# Minibinder variants against a Streptomyces anti-sigma factor antagonist

Target, the anti-sigma factor antagonist: MPLPEVPYAHPHLVAYRAHGRTVLELAGEIDIAAALAIGPRLDRMTAVPEPLVVLDLTPTTFFDCSGLRMLHRAHRRITDRHGDLRIVCPHRLTRRLIAAAGPSRLPTVHTTLTAALPPSPADHVGRPTPPHRTG

Starting binder: NRRRRNLLKRLIRVAQVEYVQNPDFQRAAPAIMIADEKGGSSEAIDEALKLIEELVKKYPPKDPKIKKEIEKLIKQLKQ

All structures and substitution effects here are computed predictions, not measurements.

## Lysine 9 to tyrosine

Q: Binder Lys9 forms a salt bridge with target Glu29 and touches Phe62. Would tyrosine strengthen predicted binding?

A: No, it would weaken it, so the starting binder remains the working design. The variant cannot be placed reliably, perhaps because tyrosine forfeits the charge pair.

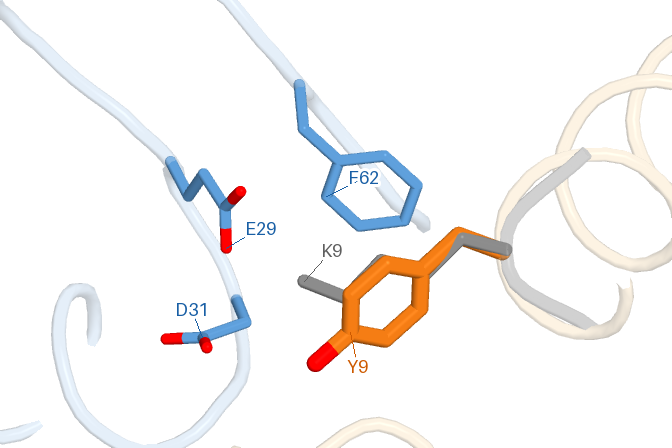
Lysine 9 (gray) to tyrosine (orange), overlaid on the earlier pose, with target Glu29, Asp31 and Phe62 (blue). Throughout, dashed lines are the polar contacts of just the one model drawn; the text follows the consensus of the predictions, so the two can differ.

## Arginine 13 to isoleucine, glutamine 16 to serine

Q: Binder Arg13 touches target Phe62 and Leu93; binder Gln16 hydrogen-bonds to the target backbone at Phe63 and Cys65. Do these substitutions favour complex formation?

A: They are predicted to disfavour it, leaving the pose uncertain. Serine may be too short to reach that backbone, though either substitution could be responsible.

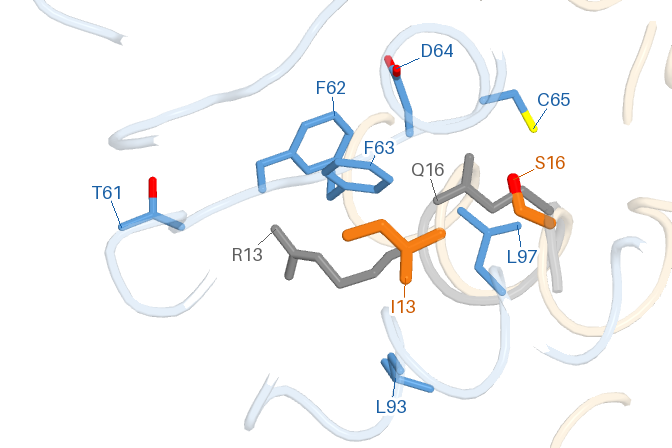
Arginine 13 to isoleucine and glutamine 16 to serine, overlaid near target Phe62, Phe63, Cys65 and Leu93.

## Glutamine 21 to glutamate

Q: The binder's loop residue Gln21 hydrogen-bonds to the backbone of target Ala101. Is glutamate a gain-of-affinity substitution?

A: No, predicted affinity falls, and no dependable complex emerges. Glutamate may suffer because it cannot donate a hydrogen bond.

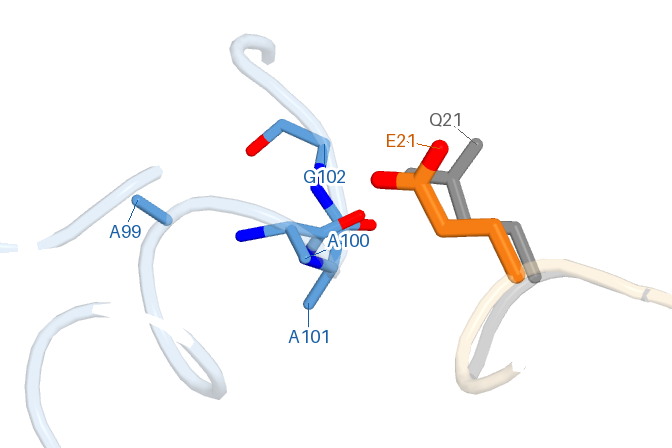
Glutamine 21 to glutamate, overlaid near target Ala100 and Ala101.

## Glutamine 16 to lysine, glutamate 37 to lysine

Q: Binder Gln16 bonds to the target backbone, and binder Glu37 touches target Ile32. Do two lysines improve on the working design?

A: No, modelled binding declines and placement is unclear. Losing glutamine's amide is a plausible but unisolated cause.

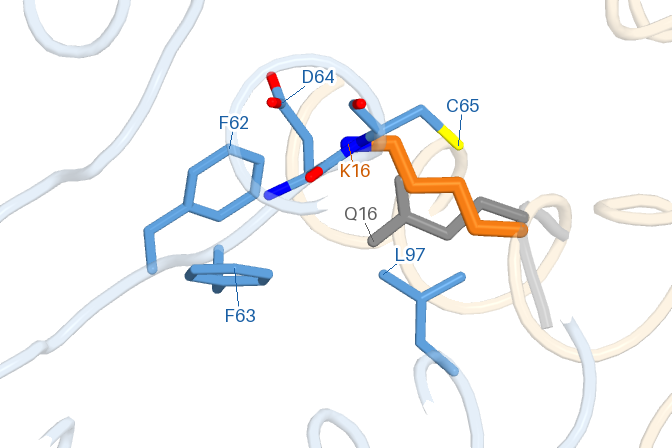
Glutamine 16 to lysine, overlaid near target Phe63 and Cys65.

## Glutamine 21 to arginine, methionine 33 to arginine

Q: Binder Gln21 and Met33 meet target Ala101 and Asp64, respectively. Are two arginines affinity-enhancing, affinity-reducing or affinity-neutral?

A: Affinity-reducing, in the prediction. Without a trustworthy pose, contacts cannot explain why.

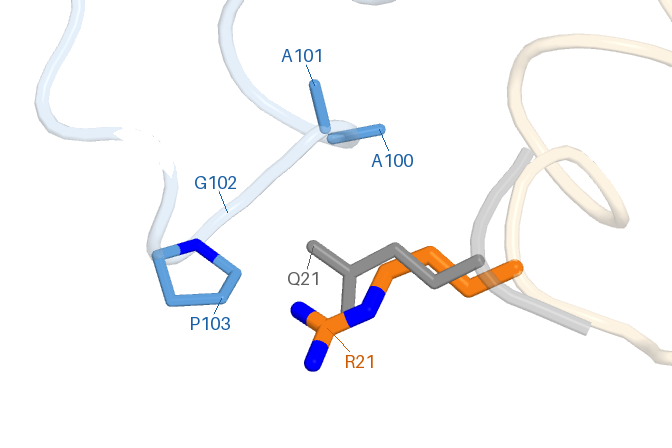
Glutamine 21 to arginine, with target Ala100 and Ala101.

## Phenylalanine 25 to isoleucine

Q: Phe25, in the binder's second helix, rests against target Cys65. Would isoleucine strengthen binding?

A: No, binding is expected to weaken. The arrangement is uncertain, but a smaller, branched side chain may cover Cys65 less well.

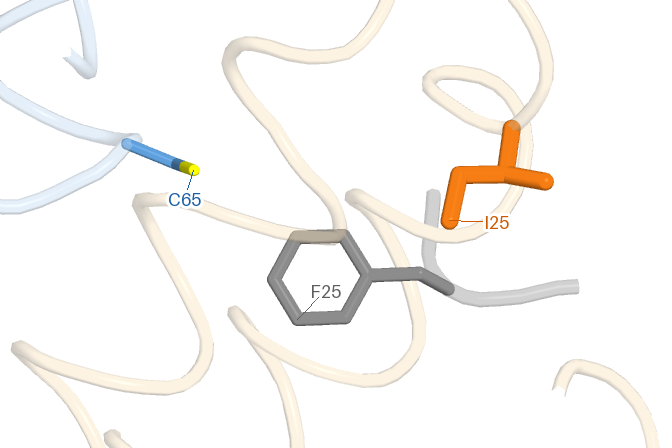
Phenylalanine 25 to isoleucine, overlaid near target Cys65.

## Glutamine 16 to serine, aspartate 36 to proline

Q: Binder Gln16 bonds to the target backbone; binder Asp36 touches target Phe62 near Asp31 and Asp64. Does this variant favour complex formation?

A: Formation is predicted to be disfavoured, with no settled pose. Serine may lose the hydrogen bonds, and proline may disrupt the second helix.

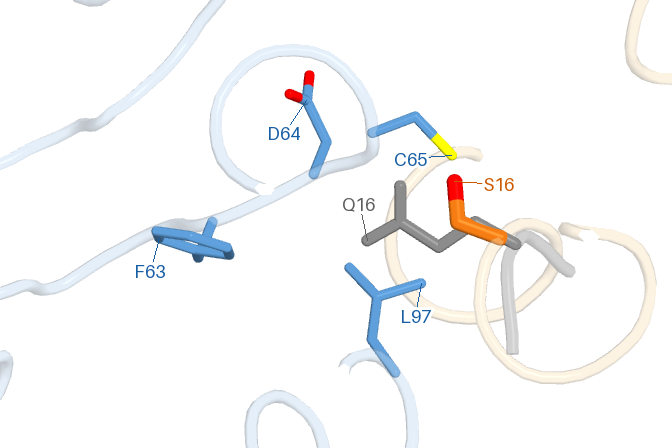
Glutamine 16 to serine, with target Phe63 and Cys65.

## Valine 17 to isoleucine, methionine 33 to valine

Q: Binder Val17 touches target Arg96 and Leu97; binder Met33 touches target Asp64. Do these substitutions gain affinity?

A: No, computed affinity drops. Both positions stay hydrophobic, so shape may matter, but the complex is too uncertain to tell.

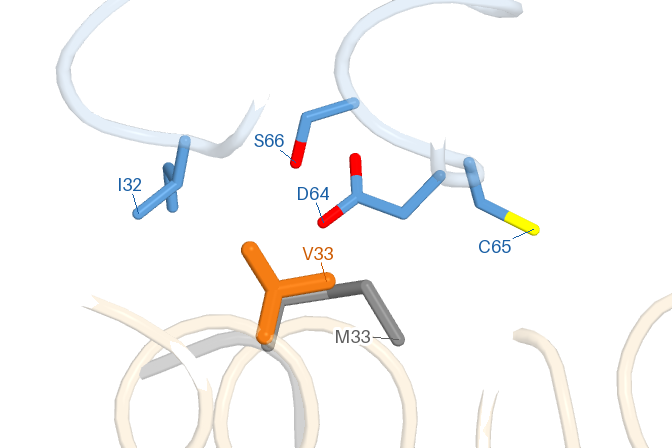
Methionine 33 to valine, overlaid near target Ile32 and Asp64.

## Arginine 13 to methionine, glutamate 37 to leucine

Q: Binder Arg13 lies against target Phe62 and Leu93, and binder Glu37 against target Ile32. Does this variant bind better than the working design?

A: Yes, predicted binding improves greatly, and it becomes the working design. Met13 contacts target Phe62, Phe63 and Leu93, while Leu37 contacts target Asp31, Ile32 and Ala33. Nonpolar side chains probably suit these largely hydrophobic patches better than charges do, though neither substitution is tested alone.

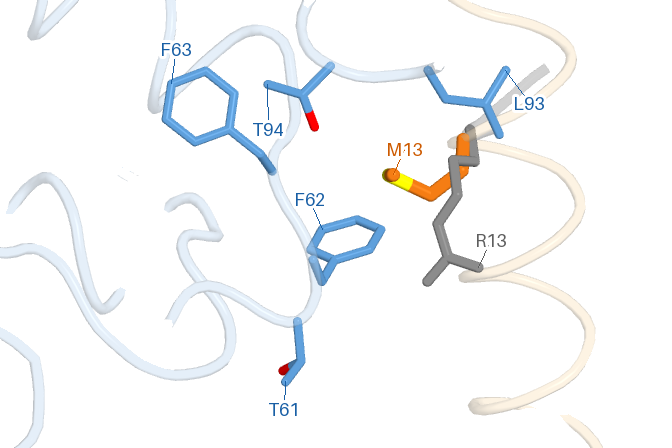
Arginine 13 to methionine, with target Phe62, Phe63 and Leu93.

## Methionine 33 to glutamine

Q: Binder Met33 touches target Asp64. Is glutamine affinity-enhancing, affinity-reducing or affinity-neutral?

A: Affinity-enhancing, as modelled, and it is kept. Gln33 touches target Ile32 instead. An amide may suit the polar surroundings of target Asp64 and Ser66, although the contacts do not establish this.

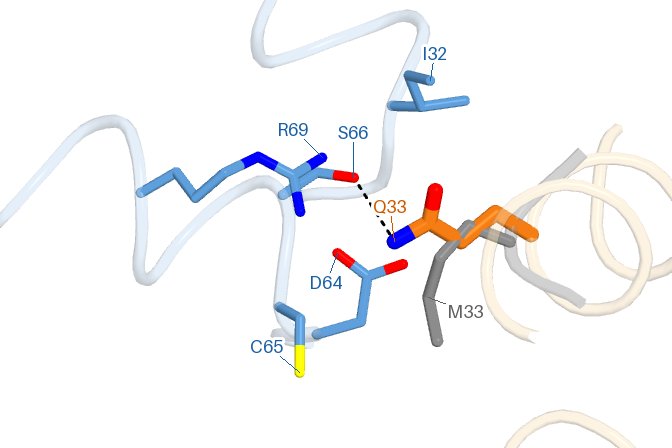
Methionine 33 to glutamine, with target Ile32, Asp64 and Ser66.

## Lysine 9 to valine, glutamine 33 to tyrosine

Q: Binder Lys9 pairs with target Glu29, and binder Gln33 touches target Ile32. Would these substitutions strengthen binding?

A: No, predicted binding weakens sharply and the pose becomes unreliable. The lost salt bridge, tyrosine's bulk or both could be responsible.

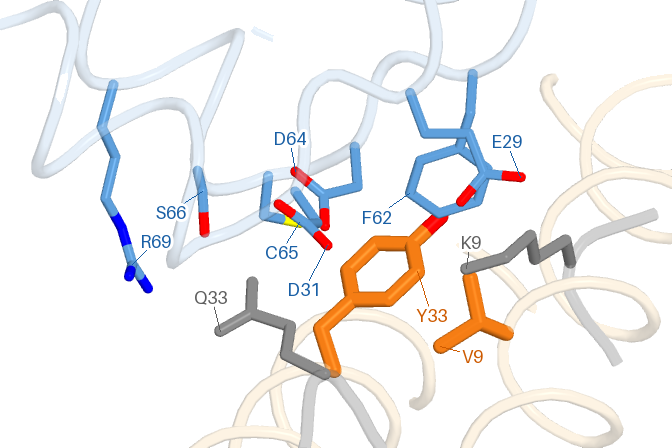
Lysine 9 to valine and glutamine 33 to tyrosine, with target Glu29, Phe62 and Asp64.

## Glutamine 21 to leucine, aspartate 36 to arginine

Q: Binder Gln21 bonds to target Ala101; binder Asp36 sits near the like charges of target Asp31 and Asp64. Do these substitutions favour or disfavour complex formation?

A: Neither; the prediction is about the same, and the working design stays. Arg36 forms salt bridges with target Glu29 and Asp31, while Leu21 touches Ala101 without the hydrogen bond. Gain and loss may cancel.

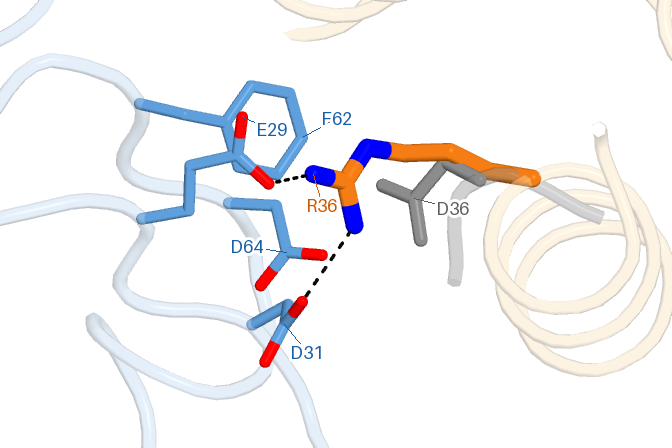
Aspartate 36 to arginine, with target Glu29, Asp31 and Phe62.

## Lysine 9 to histidine, lysine 65 to glutamate

Q: Binder Lys9 meets target Glu29 and Phe62; binder Lys65 has no consistent partner. Do these substitutions gain affinity?

A: Yes, predicted affinity improves, and both are kept. Glu65 forms salt bridges with target Arg92 and Arg96. His9 still touches Glu29 and Phe62, while binder Arg5 takes over the Glu29 bridge. The added charge pairs may explain the gain, but the substitutions are not separated.

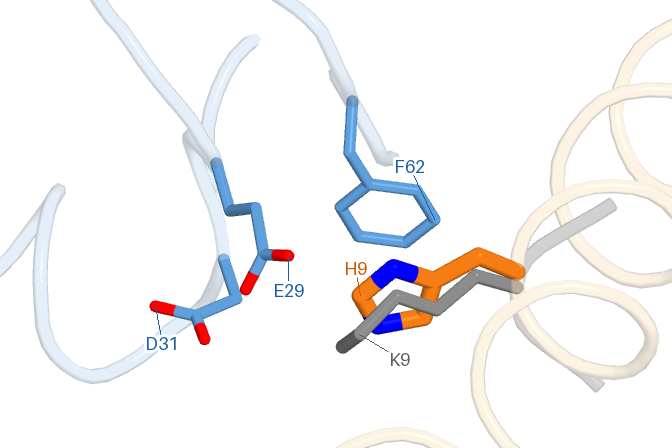
Lysine 9 to histidine, with target Glu29, Asp31 and Phe62.

## Glutamine 16 to alanine

Q: Binder Gln16 bonds to the backbone of target Phe63 and Cys65 and touches Asp64 and Leu97. Does alanine improve on the working design?

A: No, modelled binding declines steeply. Ala16 only grazes target Cys65 and Leu97. This lone substitution suggests that glutamine's reach and hydrogen bonds anchor the interface.

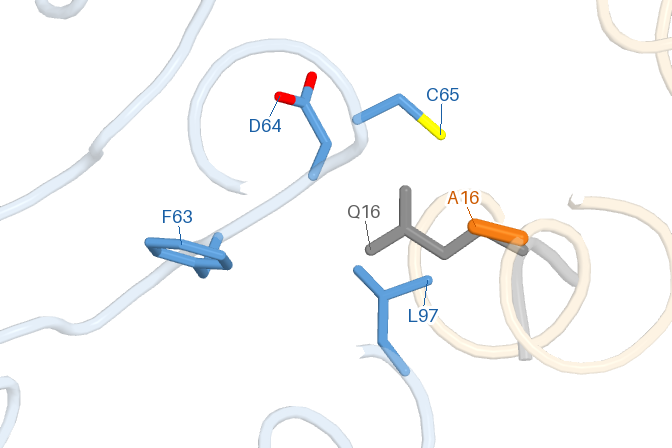
Glutamine 16 to alanine, with target Phe63, Cys65 and Leu97.

## Valine 17 to arginine, phenylalanine 25 to alanine

Q: Binder Val17 contacts target Leu93, Arg96 and Leu97; binder Phe25 covers target Cys65. Is this pair of substitutions affinity-enhancing, affinity-reducing or affinity-neutral?

A: Strongly affinity-reducing, by prediction, with no reliable placement. Arginine may be repelled by Arg96, and alanine may leave a gap.

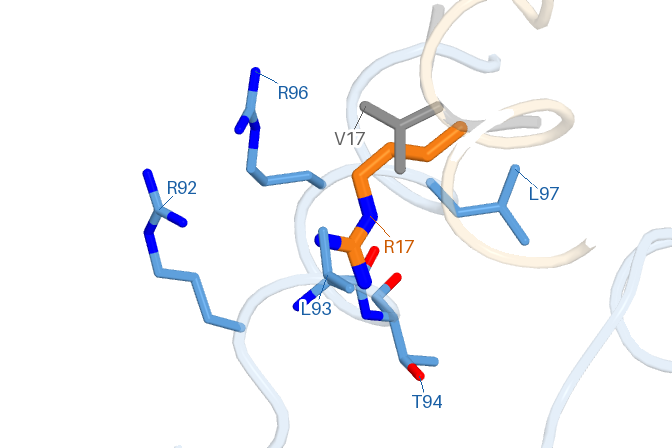
Valine 17 to arginine, overlaid near target Leu93, Arg96 and Leu97.

## Histidine 9 to arginine

Q: Binder His9 touches target Glu29 and Phe62. Would arginine strengthen binding?

A: No, predicted binding stays about the same, so His9 remains. Arg9 forms salt bridges with target Glu29 and Asp31, but binder Gln33 loses a hydrogen bond to target Ser66, possibly offsetting them.

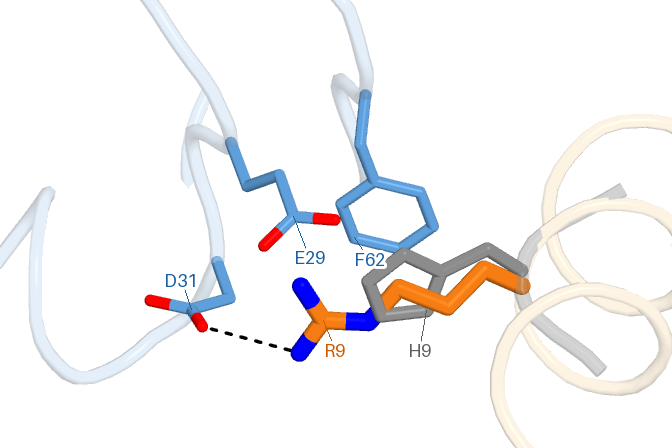
Histidine 9 to arginine, with target Glu29, Asp31 and Phe62.

## Glutamine 16 to histidine, valine 20 to asparagine

Q: Binder Gln16 bonds to the target backbone; binder Val20 touches target Leu97 and Ala100. Does this variant favour complex formation?

A: Formation is predicted to be heavily disfavoured. The binder sits differently, and neither new residue keeps a lasting target contact. Losing both hydrogen bonds and nonpolar packing probably dislodges it.

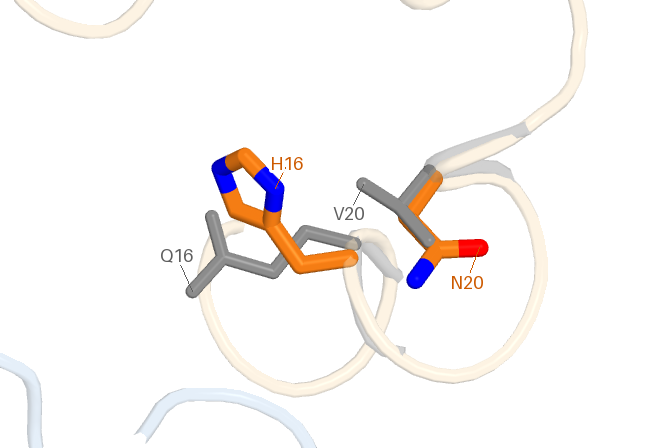
Glutamine 16 to histidine and valine 20 to asparagine, with the old binder overlaid on the variant's pose and no target residues drawn.

## What this target wants from a binder

The best design, predicted to bind far better than the start: NRRRRNLLHRLIMVAQVEYVQNPDFQRAAPAIQIADLKGGSSEAIDEALKLIEELVKKYPPKDPEIKKEIEKLIKQLKQ

It carries the new residues His9, Met13, Gln33, Leu37 and Glu65, and its interface is modelled with confidence.

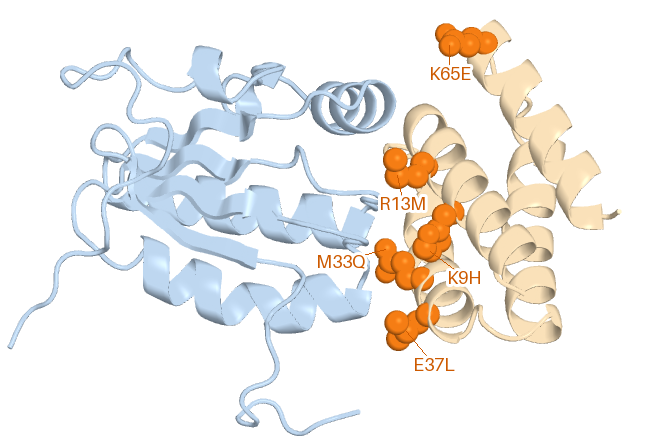
The final complex, with the target pale blue, the binder pale orange and substituted side chains as orange spheres.

The predictions favour glutamine at binder position 16, hydrogen-bonded to the backbone of target Phe63 and Cys65. Around it they favour nonpolar binder residues: Met13 against target Phe62, Phe63 and Leu93, Val17 and Val20 against target Leu97, Phe25 against target Cys65, and Leu37 against target Ile32.

Elsewhere they favour polar partners: glutamines at binder positions 21 and 33, an acid at 65 facing target Arg92 and Arg96, and a positive charge near target Glu29. Histidine and arginine fare similarly at binder position 9, so extra salt bridges do not guarantee a predicted gain.

The predictions argue against replacing binder Gln16, and against tyrosine at 9, glutamate at 21 or isoleucine at 25. Less directly, the paired substitutions caution against charges on the hydrophobic patches and proline in the second helix.